Designing a minibinder for a transcriptional regulator

Target, a transcriptional regulator: MRPDTAVATTQEPRQNADNGFDTWRALQKATDKKRADILADIVGHPKGMPSVEELEYMNPPLSDDAIRRHLKTLEGVDVVREREFEPGERLRDYPYKFYELTETARDLFDRNGLFPEDAWRRQYRAVEKTARIREIEEMPRPET

Starting binder: QELSEELGELTPELLRAAQEYLEQINELFDQRAERRLRQYQQLIRESDGEEAEELRERIEAIKEDIERYKRRPRDINTLYEDLQRSLARRQ

Predicted structure:
């Protein structure tokens, strides 16, 4: 039994992530200009985990539906993943689903100098935001 | 195009696609940074005192980010090796 190390000792989730990742399909889907814009905002977000509402604000030409379709495409190649509050943790009238880079995608980008986090975070921070978008930005993110 | 599937081996087209992707991301960074520079330069014309100074600091930070980004190593060989490893795992 691993009473206090079930989370950290073997890093078994990393081994599972390597088995399914297709770098070529990931790059094929990420070369779309709109999906690259979305990835830039995910990397640049202060918590690395924007909601669709935040992504829509950052990308005015794109509708909510278009952003969701692009996110689904990126999920399909294991570049982003969805995080979701449990029903009892959700706040009425606020987002409860958020999107972050997978560990594999983050490693791929870091190794290759794509989307350097500090540079893109500074650009994201420079965008003027409404009070509501700032509130959402400051919300805690789901732990799982 | 079909850059990755069923191929099983890397080709000149694969290397070219990786190069184009790196260029695309660099171009995106520049476009966003330049948009922000223009926005802040316009706002300074309408600002005074402490607000204008804050905007100047943001402008300088963006210019430094652009220069830092240009100086970053762009090592296509690393991406090429990642792609080779990915294709080998599919076999």

Every structure and effect here is predicted; nothing comes from binding measurements.

Can Y21->D + L22->Q + D65->E be regarded as beneficial, given that binder Y21 and L22 (helix 1) touch target L27, T31 and L114, while D65 (helix 2) pairs with target R122? No, it is predicted to be severely detrimental. No reliable complex emerges, perhaps because hydrophobic packing is lost. The starting binder remains the current lead.

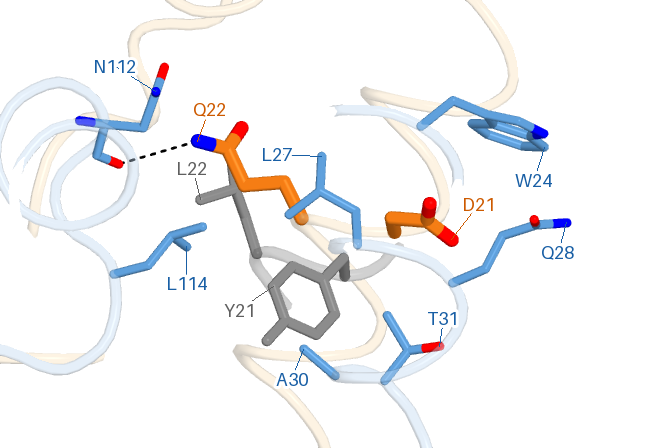
Y21->D + L22->Q near target L27, T31 and L114, with old side chains gray, new ones orange and target residues blue. In every panel, a dashed line is a polar contact in that particular model; a bond that most other predictions lack is treated as absent in the text.

In binder helix 1, L28 and F29 meet target W120, and Y40 meets target A126. What does L28->N + F29->D + Y40->R do to predicted affinity? It lowers it sharply. Docking becomes uncertain; polar replacements probably suit the tryptophan poorly.

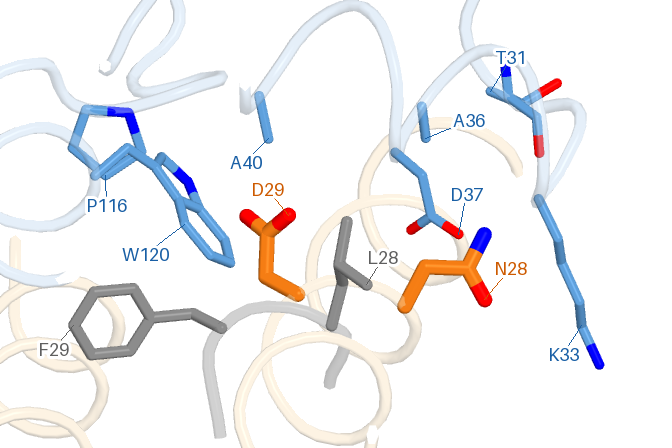
L28->N + F29->D near target A36, D37 and W120.

Binder L28 touches target A36, D37 and W120, loop residue D75 has no steady partner, and S86 (helix 3) hydrogen-bonds to target T23. Is L28->T + D75->R + S86->N a gain, loss or wash? A large predicted gain, making this the current lead. T28 keeps leucine's partners, R75 hydrogen-bonds to the backbone of target D110 and R111, and N86 to that of target W24. The added bonds may help, though no replacement is tested alone.

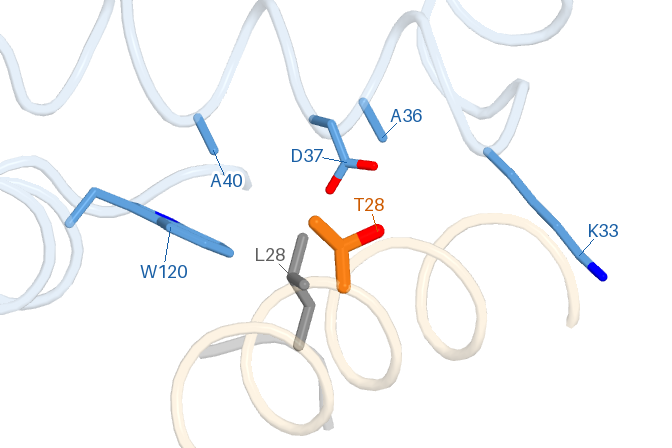
L28->T near target A36, D37 and W120.

Binder F29 rests against target A119, W120 and Q123, while T78 and N86 (helix 3) hydrogen-bond to target N112 and W24. How does F29->L + T78->I + N86->T affect the bound state? It is predicted to be greatly destabilised. No dependable pose remains, possibly reflecting the lost ring and hydrogen bonds.

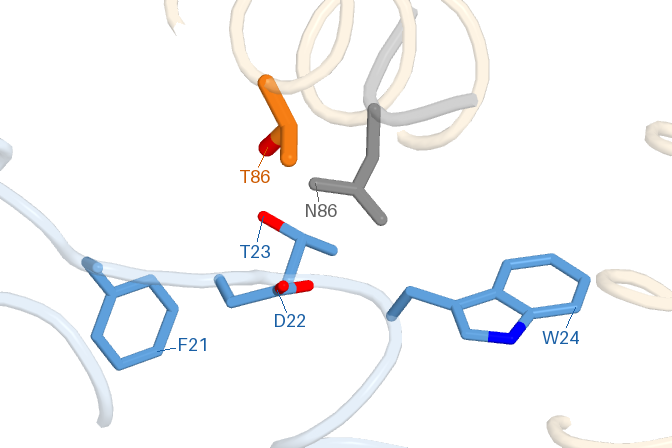
N86->T near target D22, T23 and W24.

Near F29, binder R32 forms salt bridges with target D37 and D41; R58 (helix 2) forms one with target E128. How would a design carrying F29->V + R32->L + R58->Q fare? Likely far worse than the current lead. The model cannot place it confidently, plausibly because an aromatic ring and both charges disappear.

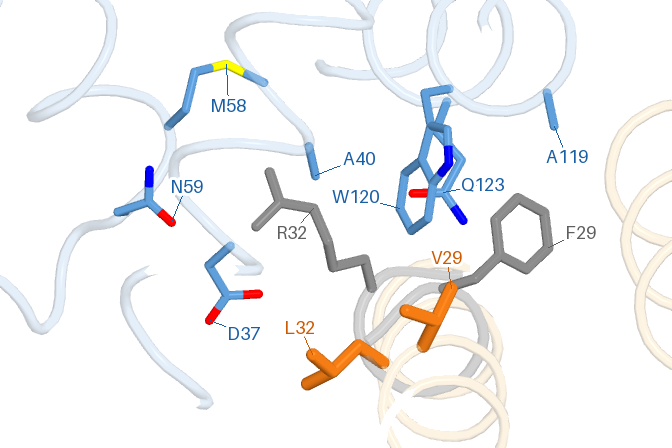
R32->L + F29->V overlaid on the earlier pose, near target D37, N59 and W120.

Does T28->A + R58->E hurt binding, with binder T28 beside target A36, D37 and W120, and R58 paired with target E128? Yes, badly, in the prediction. A28 hardly reaches its neighbours, and E58 only grazes target R122. Alanine may be too small, and glutamate may repel E128.

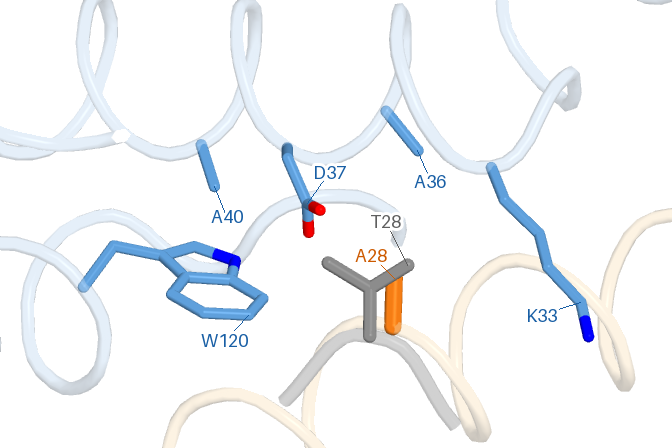
T28->A near target A36, D37 and W120.

Binder Y21 covers target L27, Q28 and T31, Y69 (helix 2) touches target P116 and A119, and D82 (helix 3) pairs with target R111. Is Y21->Q + Y69->L + D82->H beneficial? No, it is predicted to be highly detrimental. The pose becomes unreliable, perhaps from losing two rings and a salt bridge together.

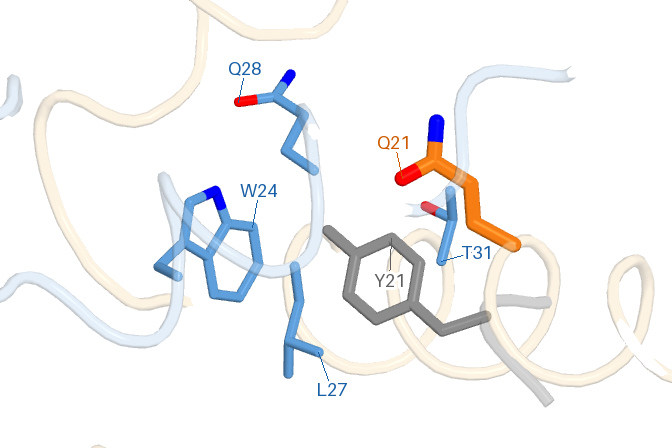
Y21->Q overlaid on the earlier pose, near target L27, Q28 and T31.

Binder R36 (helix 1) touches target V127, and D65 pairs with target R122. What does R36->Q + D65->N do to predicted affinity? It lowers it greatly. No convincing complex forms. Both replacements remove a charge, but the contacts alone do not explain so large a drop.

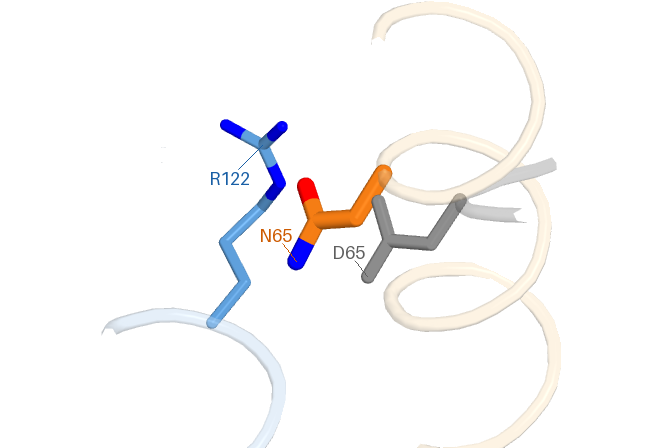
D65->N overlaid on the earlier pose, near target R122.

With binder L22 against target L114 and R36 against target V127, is L22->H + R36->Y a gain, loss or wash? A predicted gain, and this design becomes the current lead. H22 retains L114, while Y36 touches both V127 and target Q123. The broad ring may cover that surface better, though histidine could also contribute.

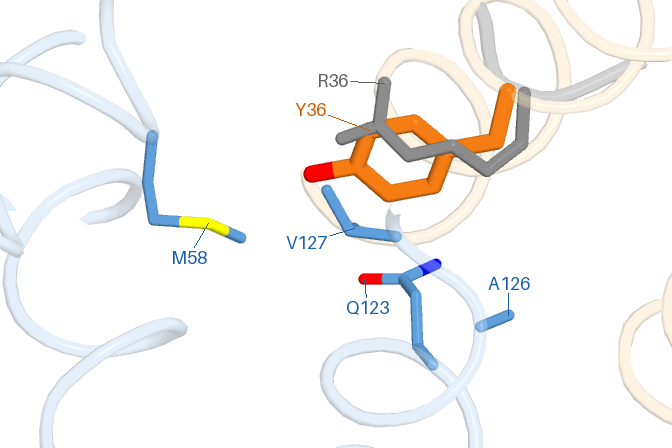
R36->Y near target Q123 and V127.

Binder E13 (helix 1) and A61 (helix 2) lack steady partners, while I62 touches target A126. How does E13->F + A61->Q + I62->L affect the bound state? It is essentially unaltered in the model, so the current lead stays. F13 reaches target W24, Q61 finds no partner, and L62 loses A126; these changes may cancel.

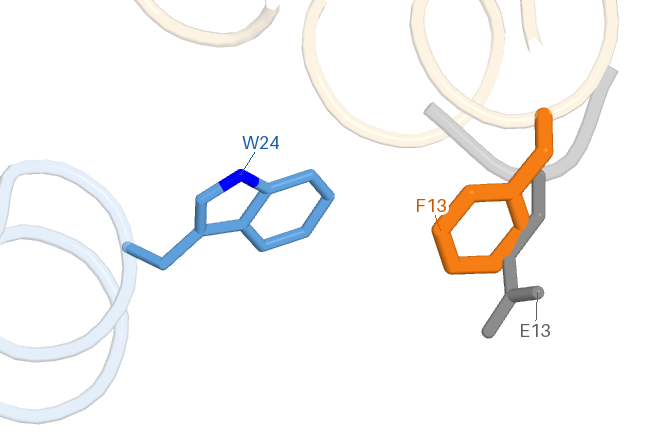
E13->F near target W24.

Binder A17 (helix 1) touches target W24, and T78 hydrogen-bonds to target N112. How would a design with A17->E + T78->S fare? Likely on par with the current lead, which stays. E17 still touches W24, and S78 keeps the N112 bond while adding one to target R111's backbone. Preserving the hydroxyl probably makes serine acceptable.

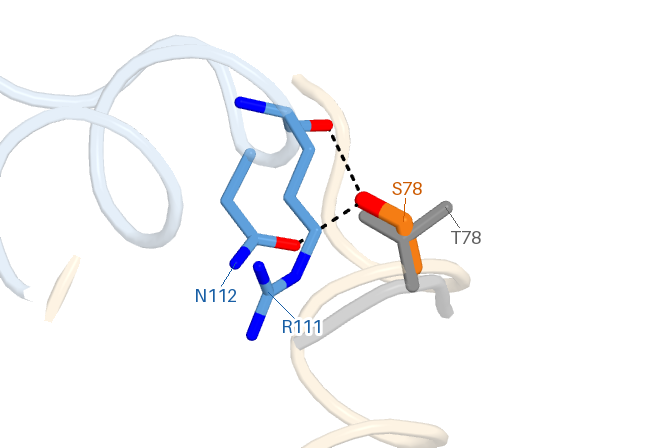
T78->S near target R111 and N112.

Binder Q24 (helix 1) hydrogen-bonds to target T31, while N86 and R89 (helix 3) bond to the backbone of target W24 and F21. Does Q24->R + N86->D + R89->K hurt? No, predicted binding is essentially unchanged, and the current lead stands. R24 still touches T31, D86 sits near the like-charged target D22, and K89 brushes target N19. The lost bonds appear dispensable here.

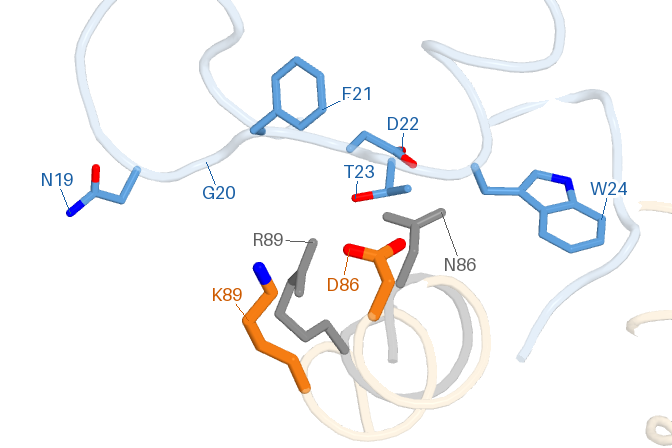
N86->D + R89->K near target N19, F21, D22 and W24.

Binder L14 (helix 1) and L83 (helix 3) touch target W24, and R75 bonds to the backbone of target D110 and R111. Is L14->M + R75->N + L83->V beneficial? No, it is predicted to be strongly detrimental. M14 and V83 still meet W24, but N75 only skims target N112. Either a poorer fit around W24 or the lost bonds could contribute.

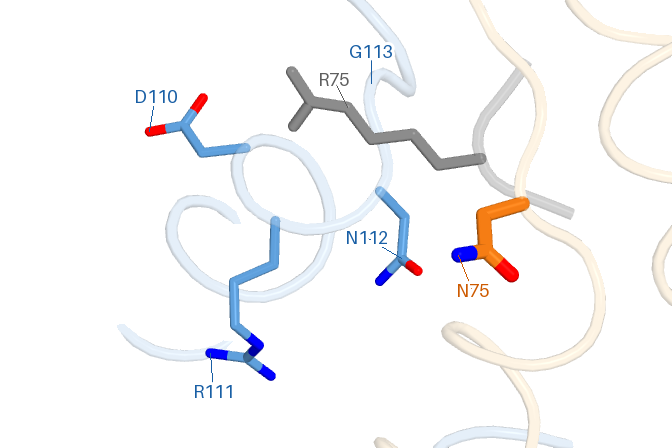
R75->N near target D110, R111 and N112.

Binder Q24 bonds to target T31, R75 to target D110 and R111, and R90 (helix 3) pairs with target D22. What does Q24->R + R75->N + R90->N do to predicted affinity? It leaves it about unchanged, and the current lead stays. R24 keeps the T31 bond, N75 rests on target N112, and N90 loses the salt bridge. Since N75 is tolerated here, the previous drop more likely involves binder position 14 or 83.

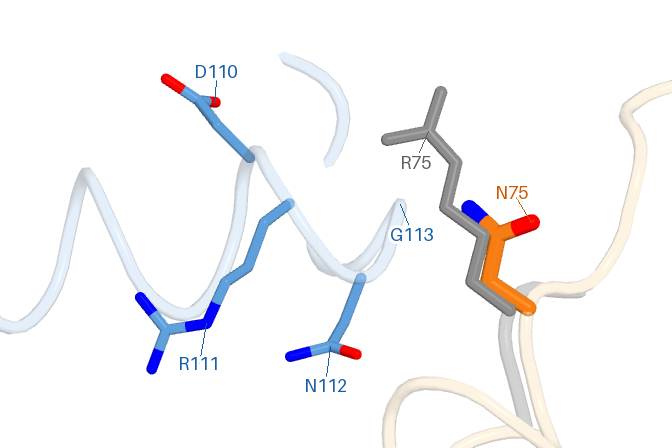
R75->N near target D110, R111, N112 and G113.

Binder Q24 bonds to target T31, while in helix 2, D65 pairs with target R122 and R68 sits close to that same positive charge. Is Q24->R + D65->A + R68->V a gain, loss or wash? A predicted gain, carried forward as the current lead. R24 keeps T31, A65 meets target R122 and Q123, and V68 meets target D118, A119 and R122. Because R24 appears in two neutral designs, helix 2 probably supplies the benefit, exchanging repulsion for compact packing.

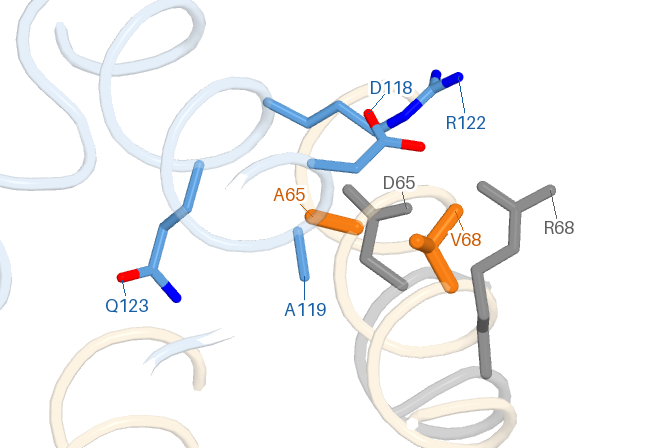
R68->V + D65->A near target D118, A119, R122 and Q123.

Binder R24 bonds to target T31, and T28 nestles against target A36, D37 and W120. How does R24->H + T28->Y affect the bound state? It is predicted to be destabilised. H24 scarcely reaches T31; Y28 bonds to T31's backbone and touches target K33 and A36, but leaves D37 and W120. Tyrosine may be too bulky here.

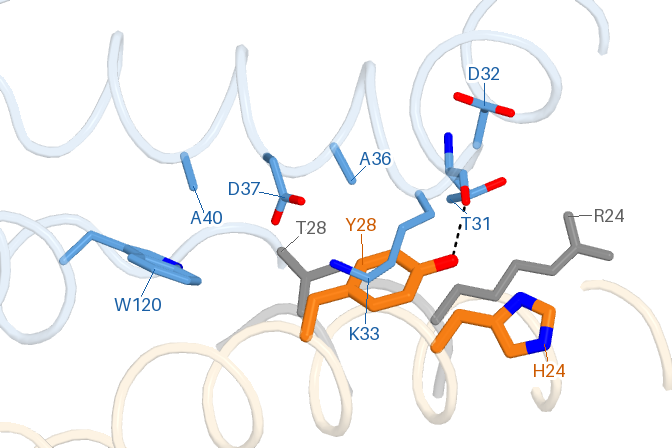
T28->Y + R24->H near target T31, K33, A36 and W120.

In binder helix 1, Y21 touches target L27, Q28 and T31, R24 bonds to T31, and A33 grazes target Q123. How would a design with Y21->F + R24->M + A33->I fare? Likely worse than the current lead. F21 and M24 gain neighbours and I33 meets Q123, but the T31 bond disappears and binder I25, T28 and F29 lose contacts. The new packing may displace a better fit.

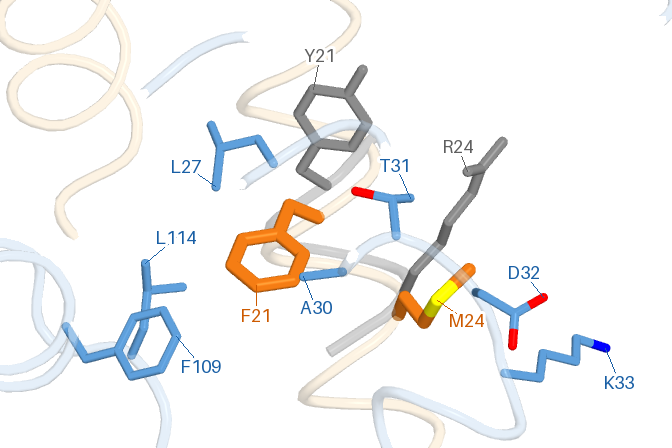
Y21->F + R24->M near target L27, T31, F109 and L114.

Binder Y40 bonds to target E128's backbone, while D82 and R90 form salt bridges with target R111 and D22. Does Y40->N + D82->Y + R90->Y hurt? Yes, predicted binding weakens. N40 only brushes target A126, Y82 touches target T23, L108 and N112, and Y90 has no steady partner. Packing apparently cannot make up for the lost polar contacts.

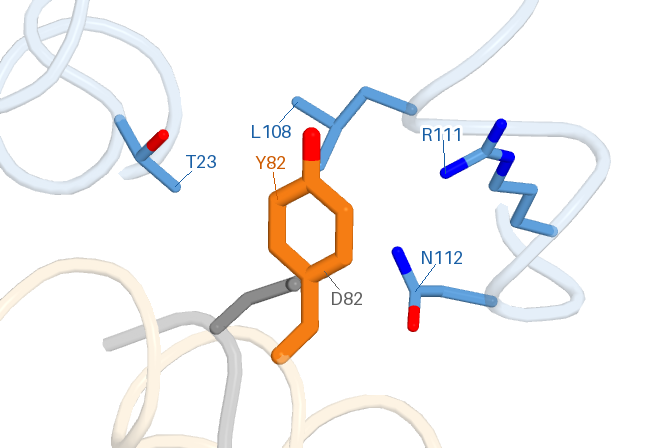
D82->Y near target T23, L108, R111 and N112.

The best design, predicted to bind far better than the start, carries L22->H + Q24->R + L28->T + R36->Y + D65->A + R68->V + D75->R + S86->N.

Final binder: QELSEELGELTPELLRAAQEYHERINETFDQRAERYLRQYQQLIRESDGEEAEELRERIEAIKEAIEVYKRRPRRINTLYEDLQRNLARRQ

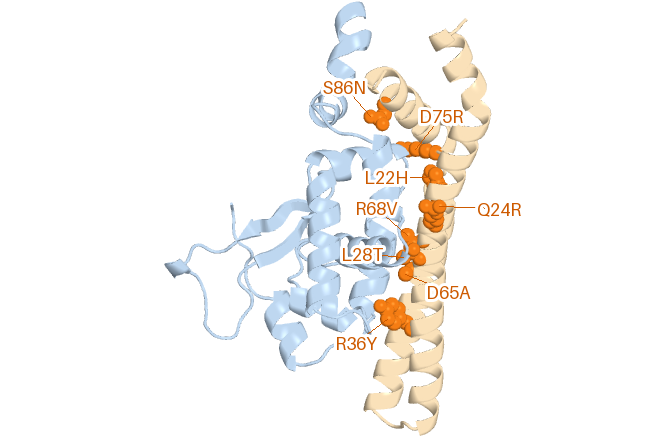
The final complex, with the target pale blue, the binder pale orange and side chains that differ from the start as orange spheres.

The predictions favor a binder whose first helix sets Y21 against target L27 and T31, and F29 and a modestly sized T28 against target W120. Binder R32 suits the acidic target D37 and D41, while an aromatic at binder position 36 suits target Q123 and V127. Compact nonpolar residues at binder positions 65 and 68 fit beside target R122. In helix 3, the models favor a hydroxyl at 78 for target N112 and an acid at 82 for target R111, with binder L14 and L83 kept against target W24.

They disfavor replacing binder Y21 or F29, putting very small or bulky residues at 28, and placing an acid at 58 near target E128. Extra contacts do not guarantee improvement, and because every design combines replacements, each of these preferences remains an inference.